Student: How can an antibody grip a site on bacterial dihydrofolate reductase where acidic loops flank nonpolar side chains?

The target sequence is: MRKVIVQEFMTVDGFAAGKNDELDFMPASFSTDSENNIENNQLQLIETIDTMILGRATYTMFEAYWPNSDEPIAPGLNALKKYVVSERLEQAPWGNLEPVPIIKKDVVNEIKKLKMQAGKDIIIWGSLSLVQSLLNSDVIDEYQFIICPAVLSNGRKLFTDDSKLLKLHLLETKTFDDGHVLLSYTI

The starting Fv is: VH: QVQLKESGPGLVAPSQSLSITCTVSGFSSPLLFMHWVRQPPGKGLEWLGIINIFGSTAYDSALMSRLSISKDNSKSQVFLKMNSLQSTDTAMYYCASLTSGNDEQEDYWGQGTLVTVSA VL: DVLMTQTPLSLPVSLGDQASISCRSSQILKRKNGTYKLEWYLQKPGQSPKLLIYKASNRYSGVPDRFSGSGSGTDFTLKISGVEAEDLGVYYCFQTLKVPSTFGGGTQLEIK

Here is the predicted structure of the unmutated complex.
């Protein structure tokens, strides 16, 4: 069965963005002198997925960066089947590649249709508002939290004050030589 | 046409702070990778730091305690701040937009602004 | 940090000569996808640096074909066939594989 995986970078104190959607706690580089780094983790992850779903803000950043990137992850990321969730976008280019289909309505049902198709796993990167809208829908199968070695003190959380208690089961923990920690949990 | 222009104070006293603004025009997209580079008179190029699309920064190891890079995407501006200036910080300061792609490199430099640290 | 060592520091030439400039890095500059993050810049007097070569061997847009880059691992070379007056200035190698990014010390190309 295809899984829907949410991957989020967040601070030690649980913030996934600053008050104004700042992301300056993100690493300047995913690569380090050792092989035990975020870049290699992402290269391995790319081989296990074939589809990514993005919220509008994340789409804007990714489209500005990835289509022309020469980073090792770029060929695999650019080859993923892509969807952007937005009520307001009229078109979603991706460099000189195929435009990205837009999901405007019935997001939960569209993701359930994708899960019923044959294929590899589906990833949602970042996209706080999108993920928050999916929390009560049972479509998310796995959370991967990359904990950045930073404290923000206030900002935007993935799980809001209205969230019910959600108990998770640990799949994996992985430490990187630059001080980041991956925490993978299943529902 | 993409253009970068640095605006700095010219002359600064020792122990004071330096602030330089890089204004970018001709882009219609977010600032991706913005670098700061300096060149002391008669000497070579010295890389100072970078700010990426996320706003994350990295700096030269020897200068990192005195440097701060920030940006304002709404104004297409990138800022360099350096504290505790010494005469050895006298240099031409450049901003640069250096973006590497699979088939192409995009490489834009400002004209530079001279900063002199003198009593 | 990655140390970039250029030789020679000064390279006197006659117009029309071939020039060869060496850059050695303290670490391998190859990405996992096989590309080298090594660039060559020319800085003419009073001007900003201008990119000549990227990925060790690719000429930047508008750069004459008399400029060529080569090398692998830690050893890189810029060659100029038939030096012209407009080629005079200081040449820098620059690595962007590792943060902090680092320049070589420069090579002054000048007339004998």
């Amino acid at each position: 069965m295809r899984k829907v995986i949410v991957q989020e970078f967040m601070t030690v104190d649980g913030f996934a963005a600053g008050k104004n959607d700042e992301l300056d706690f993100m690493p300047a580089s995913f690569s380090t002198d050792s092989e035990n780094n975020i870049e290699n983790n992402q290269l391995q992850l790319i081989e296990t997925i074939d589809t990514m779903i993005l919220g509008r803000a994340t789409y804007t950043m990714f489209e500005a960066y990835w289509p022309n990137s020469d980073e090792p992850i770029a060929p695999g990321l650019n080859a993923l089947k892509k969807y952007v969730v937005s009520e307001r976008l009229e078109q979603a280019p991706w460099g000189n590649l195929e435009p990205v289909p837009i999901i405007k309505k019935d997001v939960v049902n569209e993701i359930k249709k994708l899960k019923m198709q044959a294929g590899k796993d589906i990833i949602i990167w970042g996209s706080l508002s999108l993920v928050q809208s999916l929390l009560n829908s049972d479509v998310i199968d796995e959370y991967q939290f990359i904990i950045c070695p930073a404290v923000l003190s206030n900002g935007r959380k993935l799980f809001t004050d209205d969230s019910k208690l959600l108990k998770l089961h640990l799949l994996e923990t992985k430490t990187f030589d630059d001080g980041h920690v991956l925490l993978s949990y299943t529902i | 046409q993409v253009q970068l222009k640095e605006s700095g104070p010219g002359l600064v006293a020792p122990s004071q702070s330096l602030s330089i603004t890089c204004t970018v025009s001709g882009f219609s997209s977010p600032l991706l990778f913005m670098h700061w580079v300096r060149q002391p008179p008669g000497k070579g190029l010295e890389w100072l730091g970078i700010i990426n699309i996320f706003g994350s920064t990295a700096y030269d190891s020897a200068l990192m305690s005195r440097l701060s890079i920030s940006k304002d995407n709404s104004k297409s501006q990138v800022f360099l701040k350096m504290n505790s200036l010494q005469s050895t910080d006298t240099a031409m300061y450049y901003c640069a937009s250096l973006t590497s792609g699979n088939d192409e490199q995009e490489d834009y430099w400002g004209q530079g602004t001279l900063v002199t640290v003198s009593a | 940090d990655v140390l970039m060592t250029q030789t020679p520091l000064s390279l006197p030439v006659s117009l029309g000569d071939q020039a060869s400039i060496s850059c050695r890095s303290s670490q391998i500059l190859k990405r996992k996808n096989g590309t080298y993050k090594l660039e060559w810049y020319l800085q003419k007097p009073g001007q900003s640096p201008k990119l000549l070569i990227y990925k060790a061997s690719n000429r930047y847009s508008g750069v004459p074909d008399r400029f060529s880059g080569s090398g692998s691992g830690t050893d890189f070379t810029l060659k100029i066939s038939g030096v012209e007056a407009e080629d005079l200035g200081v040449y820098y190698c620059f690595q962007t594989l590792k943060v902090p990014s680092t320049f070589g010390g420069g090579t002054q190309l000048e007339i004998k």

Tutor: It must accommodate both charge and greasy surface. All structures and outcomes here are computed, not measured. Antibody residues carry HC or LC, for heavy or light chain, numbered sequentially along each; unlabelled residues are the target's. Each design is compared with the parent sequence, the best so far, and succeeds it only by improving on it.

Student: What does LC arginine 31 to valine do?

Tutor: The design is much less likely to bind, by the model. The arginine forms salt bridges with Glu39 and Asp70, bonds to Asp70's backbone and lies against Glu71 and Pro72. Valine, probably too short for that reach, yields no reliable placement.

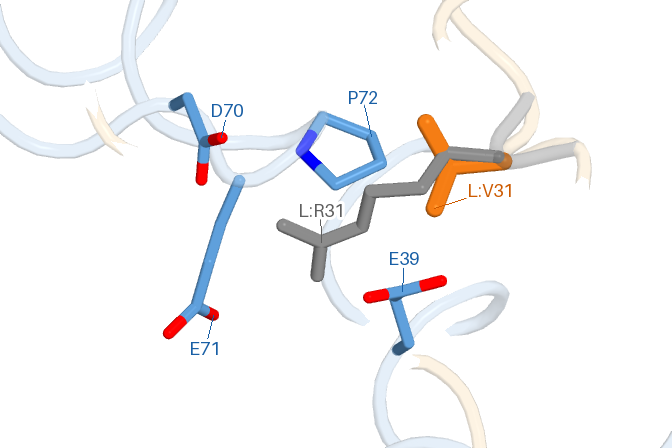
LC arginine 31 to valine near Glu39, Asp70, Glu71 and Pro72, with the old side chain gray, the new orange and target residues blue. In every panel, a dashed line is a polar contact in that particular model; a bond that most other predictions lack is treated as absent in the text.

Student: And HC phenylalanine 54 to leucine?

Tutor: The predicted chance of binding hardly moves. Leucine covers the same Leu23, Met26 and Met61, so a ring seems unnecessary. Its backbone bonds to Asp24, while HC Ser56 stops doing so.

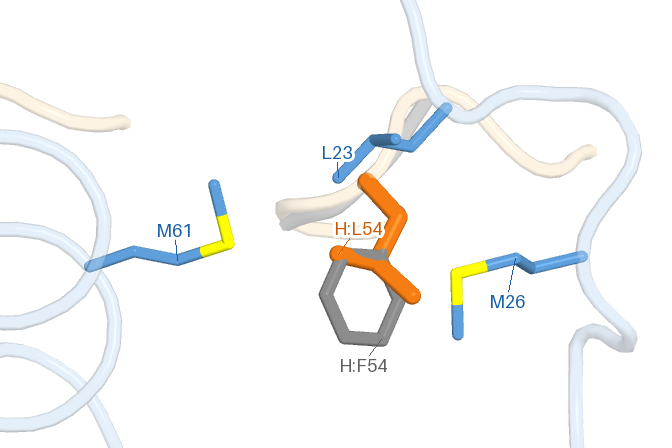
HC phenylalanine 54 to leucine beside Leu23, Met26 and Met61.

Student: What about HC leucine 32 to valine, HC glycine 55 to isoleucine and LC arginine 31 to proline?

Tutor: Binding becomes far less likely in the model, and no dependable complex emerges. Losing the arginine's salt bridges is a plausible cause, but the HC replacements, near Ala64 and Asp24 respectively, may contribute.

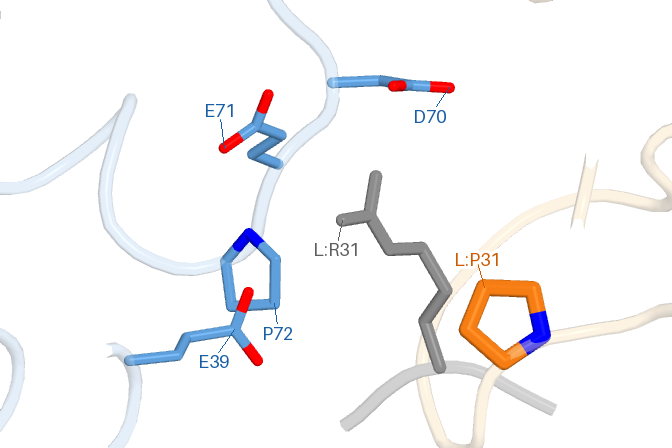
LC arginine 31 to proline near Glu39, Asp70, Glu71 and Pro72.

Student: How about HC phenylalanine 54 to isoleucine, HC serine 100 to glycine and LC lysine 98 to arginine?

Tutor: The model finds binding about equally likely. Isoleucine misses Met61, glycine gives up a hydrogen bond to Asp70, and HC Asn102 releases Asn68 and Ser69. Arginine keeps the Asp33 salt bridge and adds a bond to Ser31, perhaps compensating.

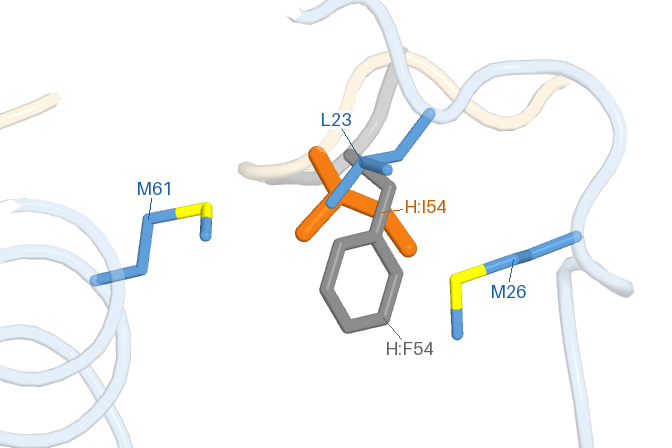
HC phenylalanine 54 to isoleucine beside Leu23, Met26 and Met61.

Student: What happens with LC arginine 31 to tyrosine?

Tutor: This design is more likely to bind, by the model, and becomes the parent sequence. The arginine's salt bridges vanish, but the ring rests on Glu71 and Pro72, and the backbone of HC Asn102, Asp103 and Glu104 gains hydrogen bonds to Asn68. Given the valine result, reaching this loop seems to matter more than charge.

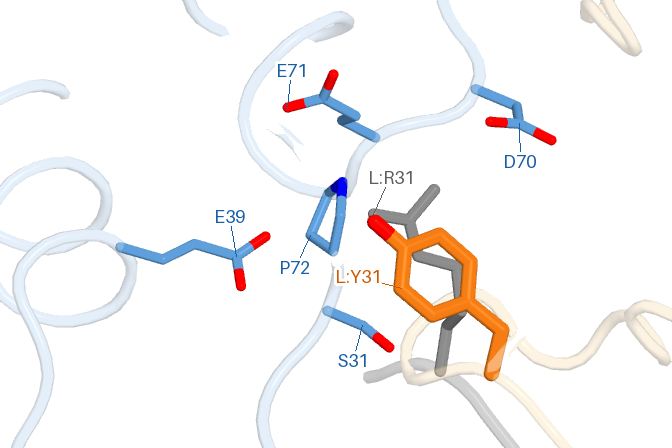
LC arginine 31 to tyrosine among Ser31, Glu39, Asp70, Glu71 and Pro72.

Student: And HC glycine 55 to tyrosine?

Tutor: It leaves the predicted likelihood of binding unchanged. Glycine only grazes Asp24, whereas tyrosine leans on Glu22; neighbouring HC Phe54 trades Met26 for Tyr65.

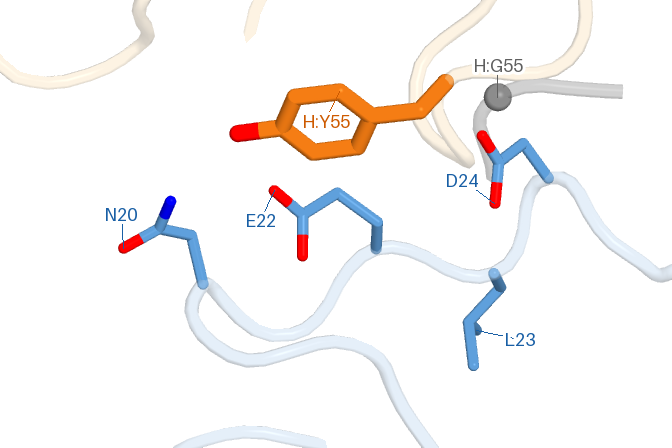
HC glycine 55 to tyrosine near Asn20, Glu22, Leu23 and Asp24.

Student: What about HC serine 100 to phenylalanine?

Tutor: By the model, it is much less likely to bind. Serine now just brushes Asp70. The ring meets Phe30 instead, and HC Asn102 loses its bonds to Asn68 and Ser69, suggesting that bulk here displaces the loop.

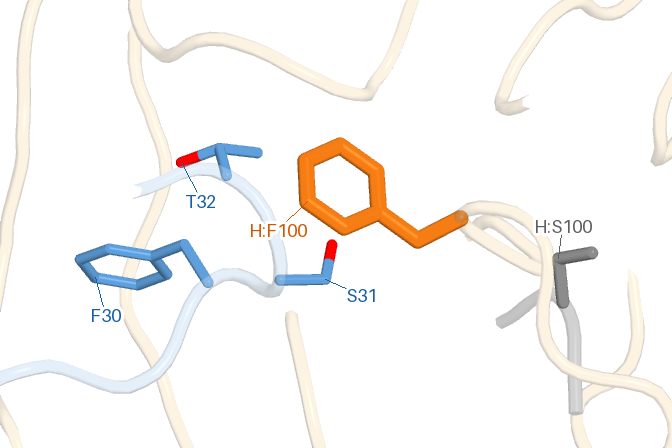
HC serine 100 to phenylalanine near Phe30, Ser31 and Thr32.

Student: And HC serine 100 to proline?

Tutor: Binding is predicted to be about as likely as before. Proline skims Asn68 and Asp70. Some neighbouring hydrogen bonds go, but HC Asn102 keeps its backbone pairing with Asn68, so a compact residue appears to fit.

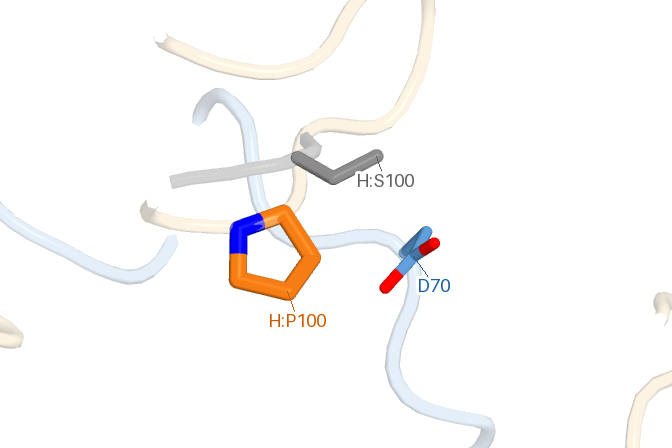
HC serine 100 to proline beside Asp70.

Student: How do HC isoleucine 53 to threonine, LC tyrosine 31 to alanine and LC valine 99 to leucine fare?

Tutor: Together they are less likely to bind, the model says. Threonine keeps Tyr65 but loses Met61, alanine leaves Glu71 and Pro72, and leucine shifts from Phe30 to Ala28. Reduced nonpolar coverage may explain it, though no replacement is isolated.

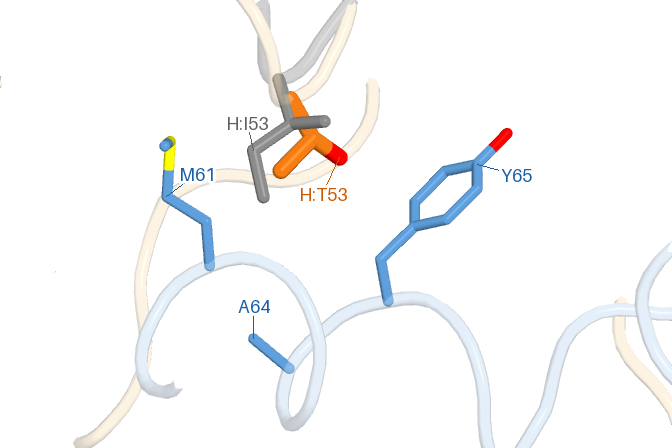
HC isoleucine 53 to threonine beside Met61, Ala64 and Tyr65.

Student: What of HC isoleucine 50 to valine, LC asparagine 33 to serine and LC lysine 55 to arginine?

Tutor: The model makes binding less likely. Valine still meets Phe30, but serine loses the bond to Asp70's backbone and arginine fails to keep lysine's salt bridge to Asp70. Geometry there may matter as well as charge.

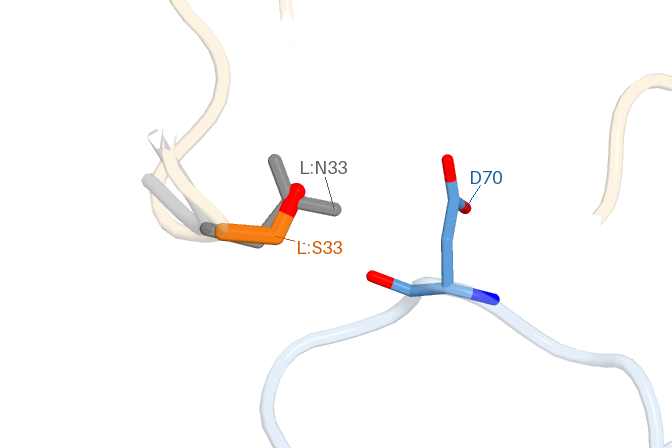
LC asparagine 33 to serine beside Asp70.

Student: And HC asparagine 102 to threonine, HC aspartate 103 to asparagine and HC glutamate 104 to glutamine?

Tutor: Binding is neither more nor less likely, by the model. Contact with Asp70 lapses, but the bonds to Asn68 and Ser69 persist. Those to Asn68 use the antibody's backbone, which probably explains the tolerance.

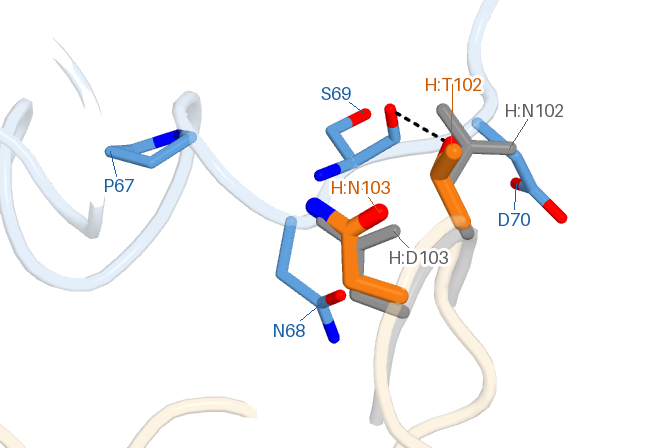
HC asparagine 102 to threonine and HC aspartate 103 to asparagine along Pro67, Asn68, Ser69 and Asp70.

Student: What about HC serine 29 to arginine, HC glycine 55 to tyrosine and HC serine 56 to glutamine?

Tutor: The model rates this more likely to bind, making it the parent sequence. Arginine settles against Ala64, which serine hardly reaches, and tyrosine meets Glu22. Glutamine keeps serine's Ala28 contact and Met26 backbone bond, adding Asp24 contact and a bond to Pro27's backbone. Tyrosine alone makes no difference, so the gain probably involves the others or the combination.

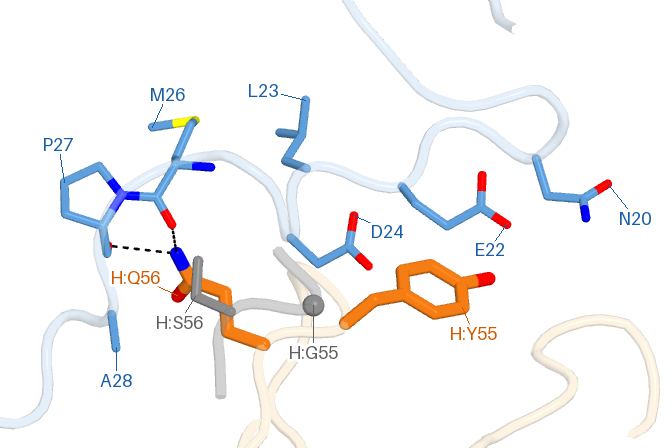
HC serine 56 to glutamine and HC glycine 55 to tyrosine near Glu22, Asp24, Met26, Pro27 and Ala28.

Student: And HC threonine 57 to lysine?

Tutor: Predicted binding stays about as likely. Threonine only skirts Phe30, while lysine forms a salt bridge with Asp24, perhaps gaining no more than it costs to shed water.

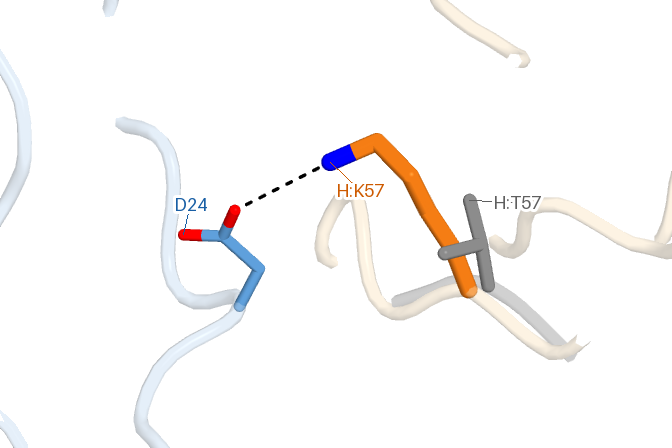
HC threonine 57 to lysine beside Asp24.

Student: How about HC isoleucine 53 to tyrosine, HC serine 100 to lysine and LC asparagine 33 to histidine?

Tutor: That design is less likely to bind, by the model. Tyrosine trades Tyr65 for Ala64, which HC Leu32 loses. Lysine, like serine, scarcely meets Asp70, and histidine drops the bond to its backbone. Any of these could be responsible.

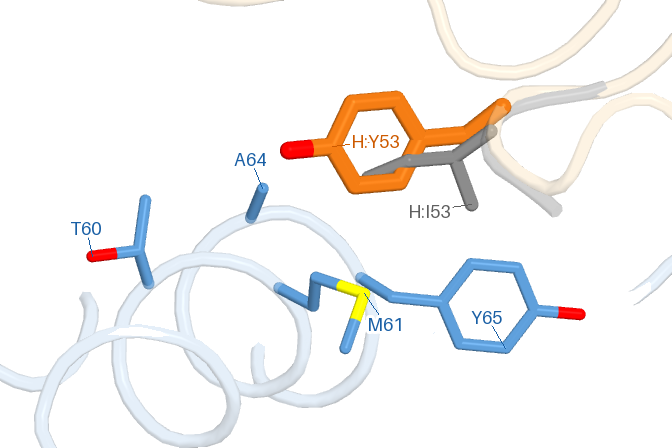
HC isoleucine 53 to tyrosine beside Thr60, Met61, Ala64 and Tyr65.

Student: What does LC threonine 35 to isoleucine do?

Tutor: It makes binding less likely in the model. Neither residue holds onto the target, so direct contacts don't explain this. LC Lys32 leaves Pro72, hinting at a change in loop shape.

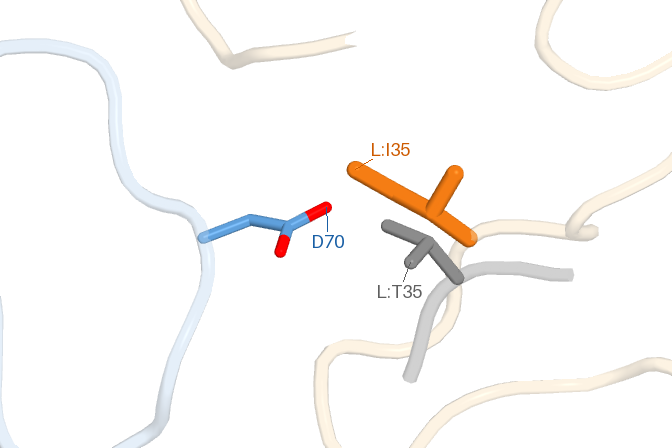
LC threonine 35 to isoleucine near Asp70.

Student: And HC leucine 32 to isoleucine, HC phenylalanine 54 to tyrosine and HC aspartate 103 to serine?

Tutor: The modelled odds of binding hold steady. Isoleucine keeps Ala64 and Tyr65, tyrosine swaps Tyr65 for Met26, and serine adds a bond to Asn68. New bonds to Ser29 nearby bring no evident benefit.

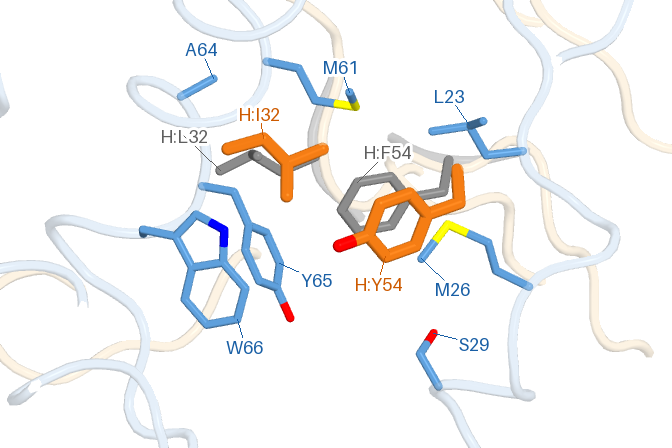
HC phenylalanine 54 to tyrosine and HC leucine 32 to isoleucine near Leu23, Met26, Met61, Ala64 and Tyr65.

Student: What about LC tyrosine 36 to threonine?

Tutor: It is about as likely to bind, by the model. Neither side chain makes lasting contact with the target.

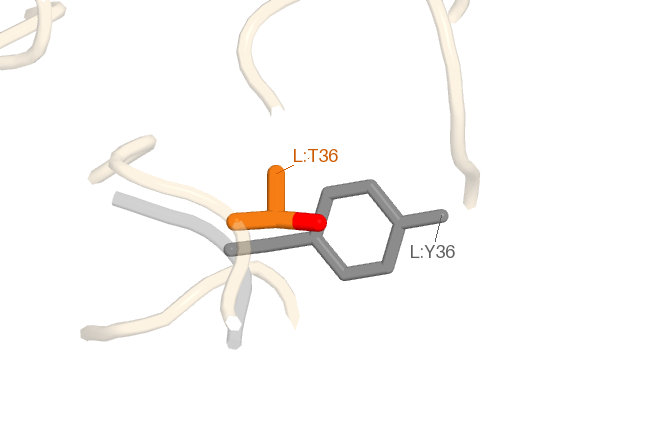
LC tyrosine 36 to threonine, with no target residue close enough to draw.

Student: Which design is best overall?

Tutor: The one carrying LC Tyr31 with HC Arg29, Tyr55 and Gln56. By the model, it is far more likely to bind than the start.

Its sequence is: VH: QVQLKESGPGLVAPSQSLSITCTVSGFSRPLLFMHWVRQPPGKGLEWLGIINIFYQTAYDSALMSRLSISKDNSKSQVFLKMNSLQSTDTAMYYCASLTSGNDEQEDYWGQGTLVTVSA VL: DVLMTQTPLSLPVSLGDQASISCRSSQILKYKNGTYKLEWYLQKPGQSPKLLIYKASNRYSGVPDRFSGSGSGTDFTLKISGVEAEDLGVYYCFQTLKVPSTFGGGTQLEIK

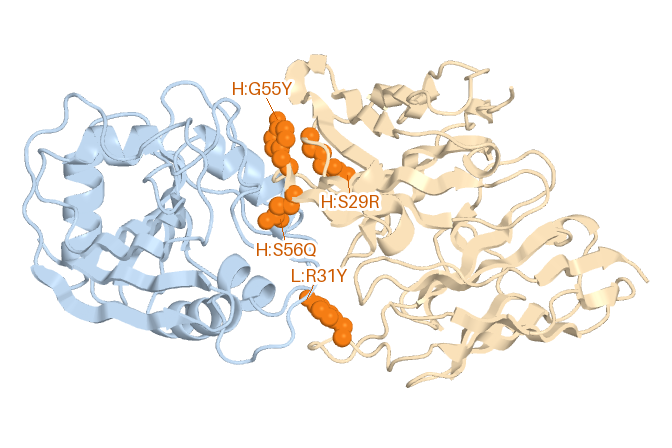
The final complex, with the target pale blue, the antibody pale orange and changed side chains as orange spheres.

Student: So what does this target want?

Tutor: The predictions favor a large side chain at LC 31, tyrosine over arginine, against Glu71 and Pro72. They favor keeping LC Asn33 and the LC lysines around Asp70, and a positive residue at LC 98 for Asp33. HC 32, 53 and 54 suit hydrophobic side chains covering Leu23, Met61, Ala64 and Tyr65, with latitude at 54. HC Arg29, Tyr55 and Gln56 are favored as a set, while HC 102 to 104 hold Asn68 through their backbone. The predictions argue against small residues at LC 31, bulk at HC 100, isoleucine at LC 35, and assuming that an acidic site rewards every added salt bridge.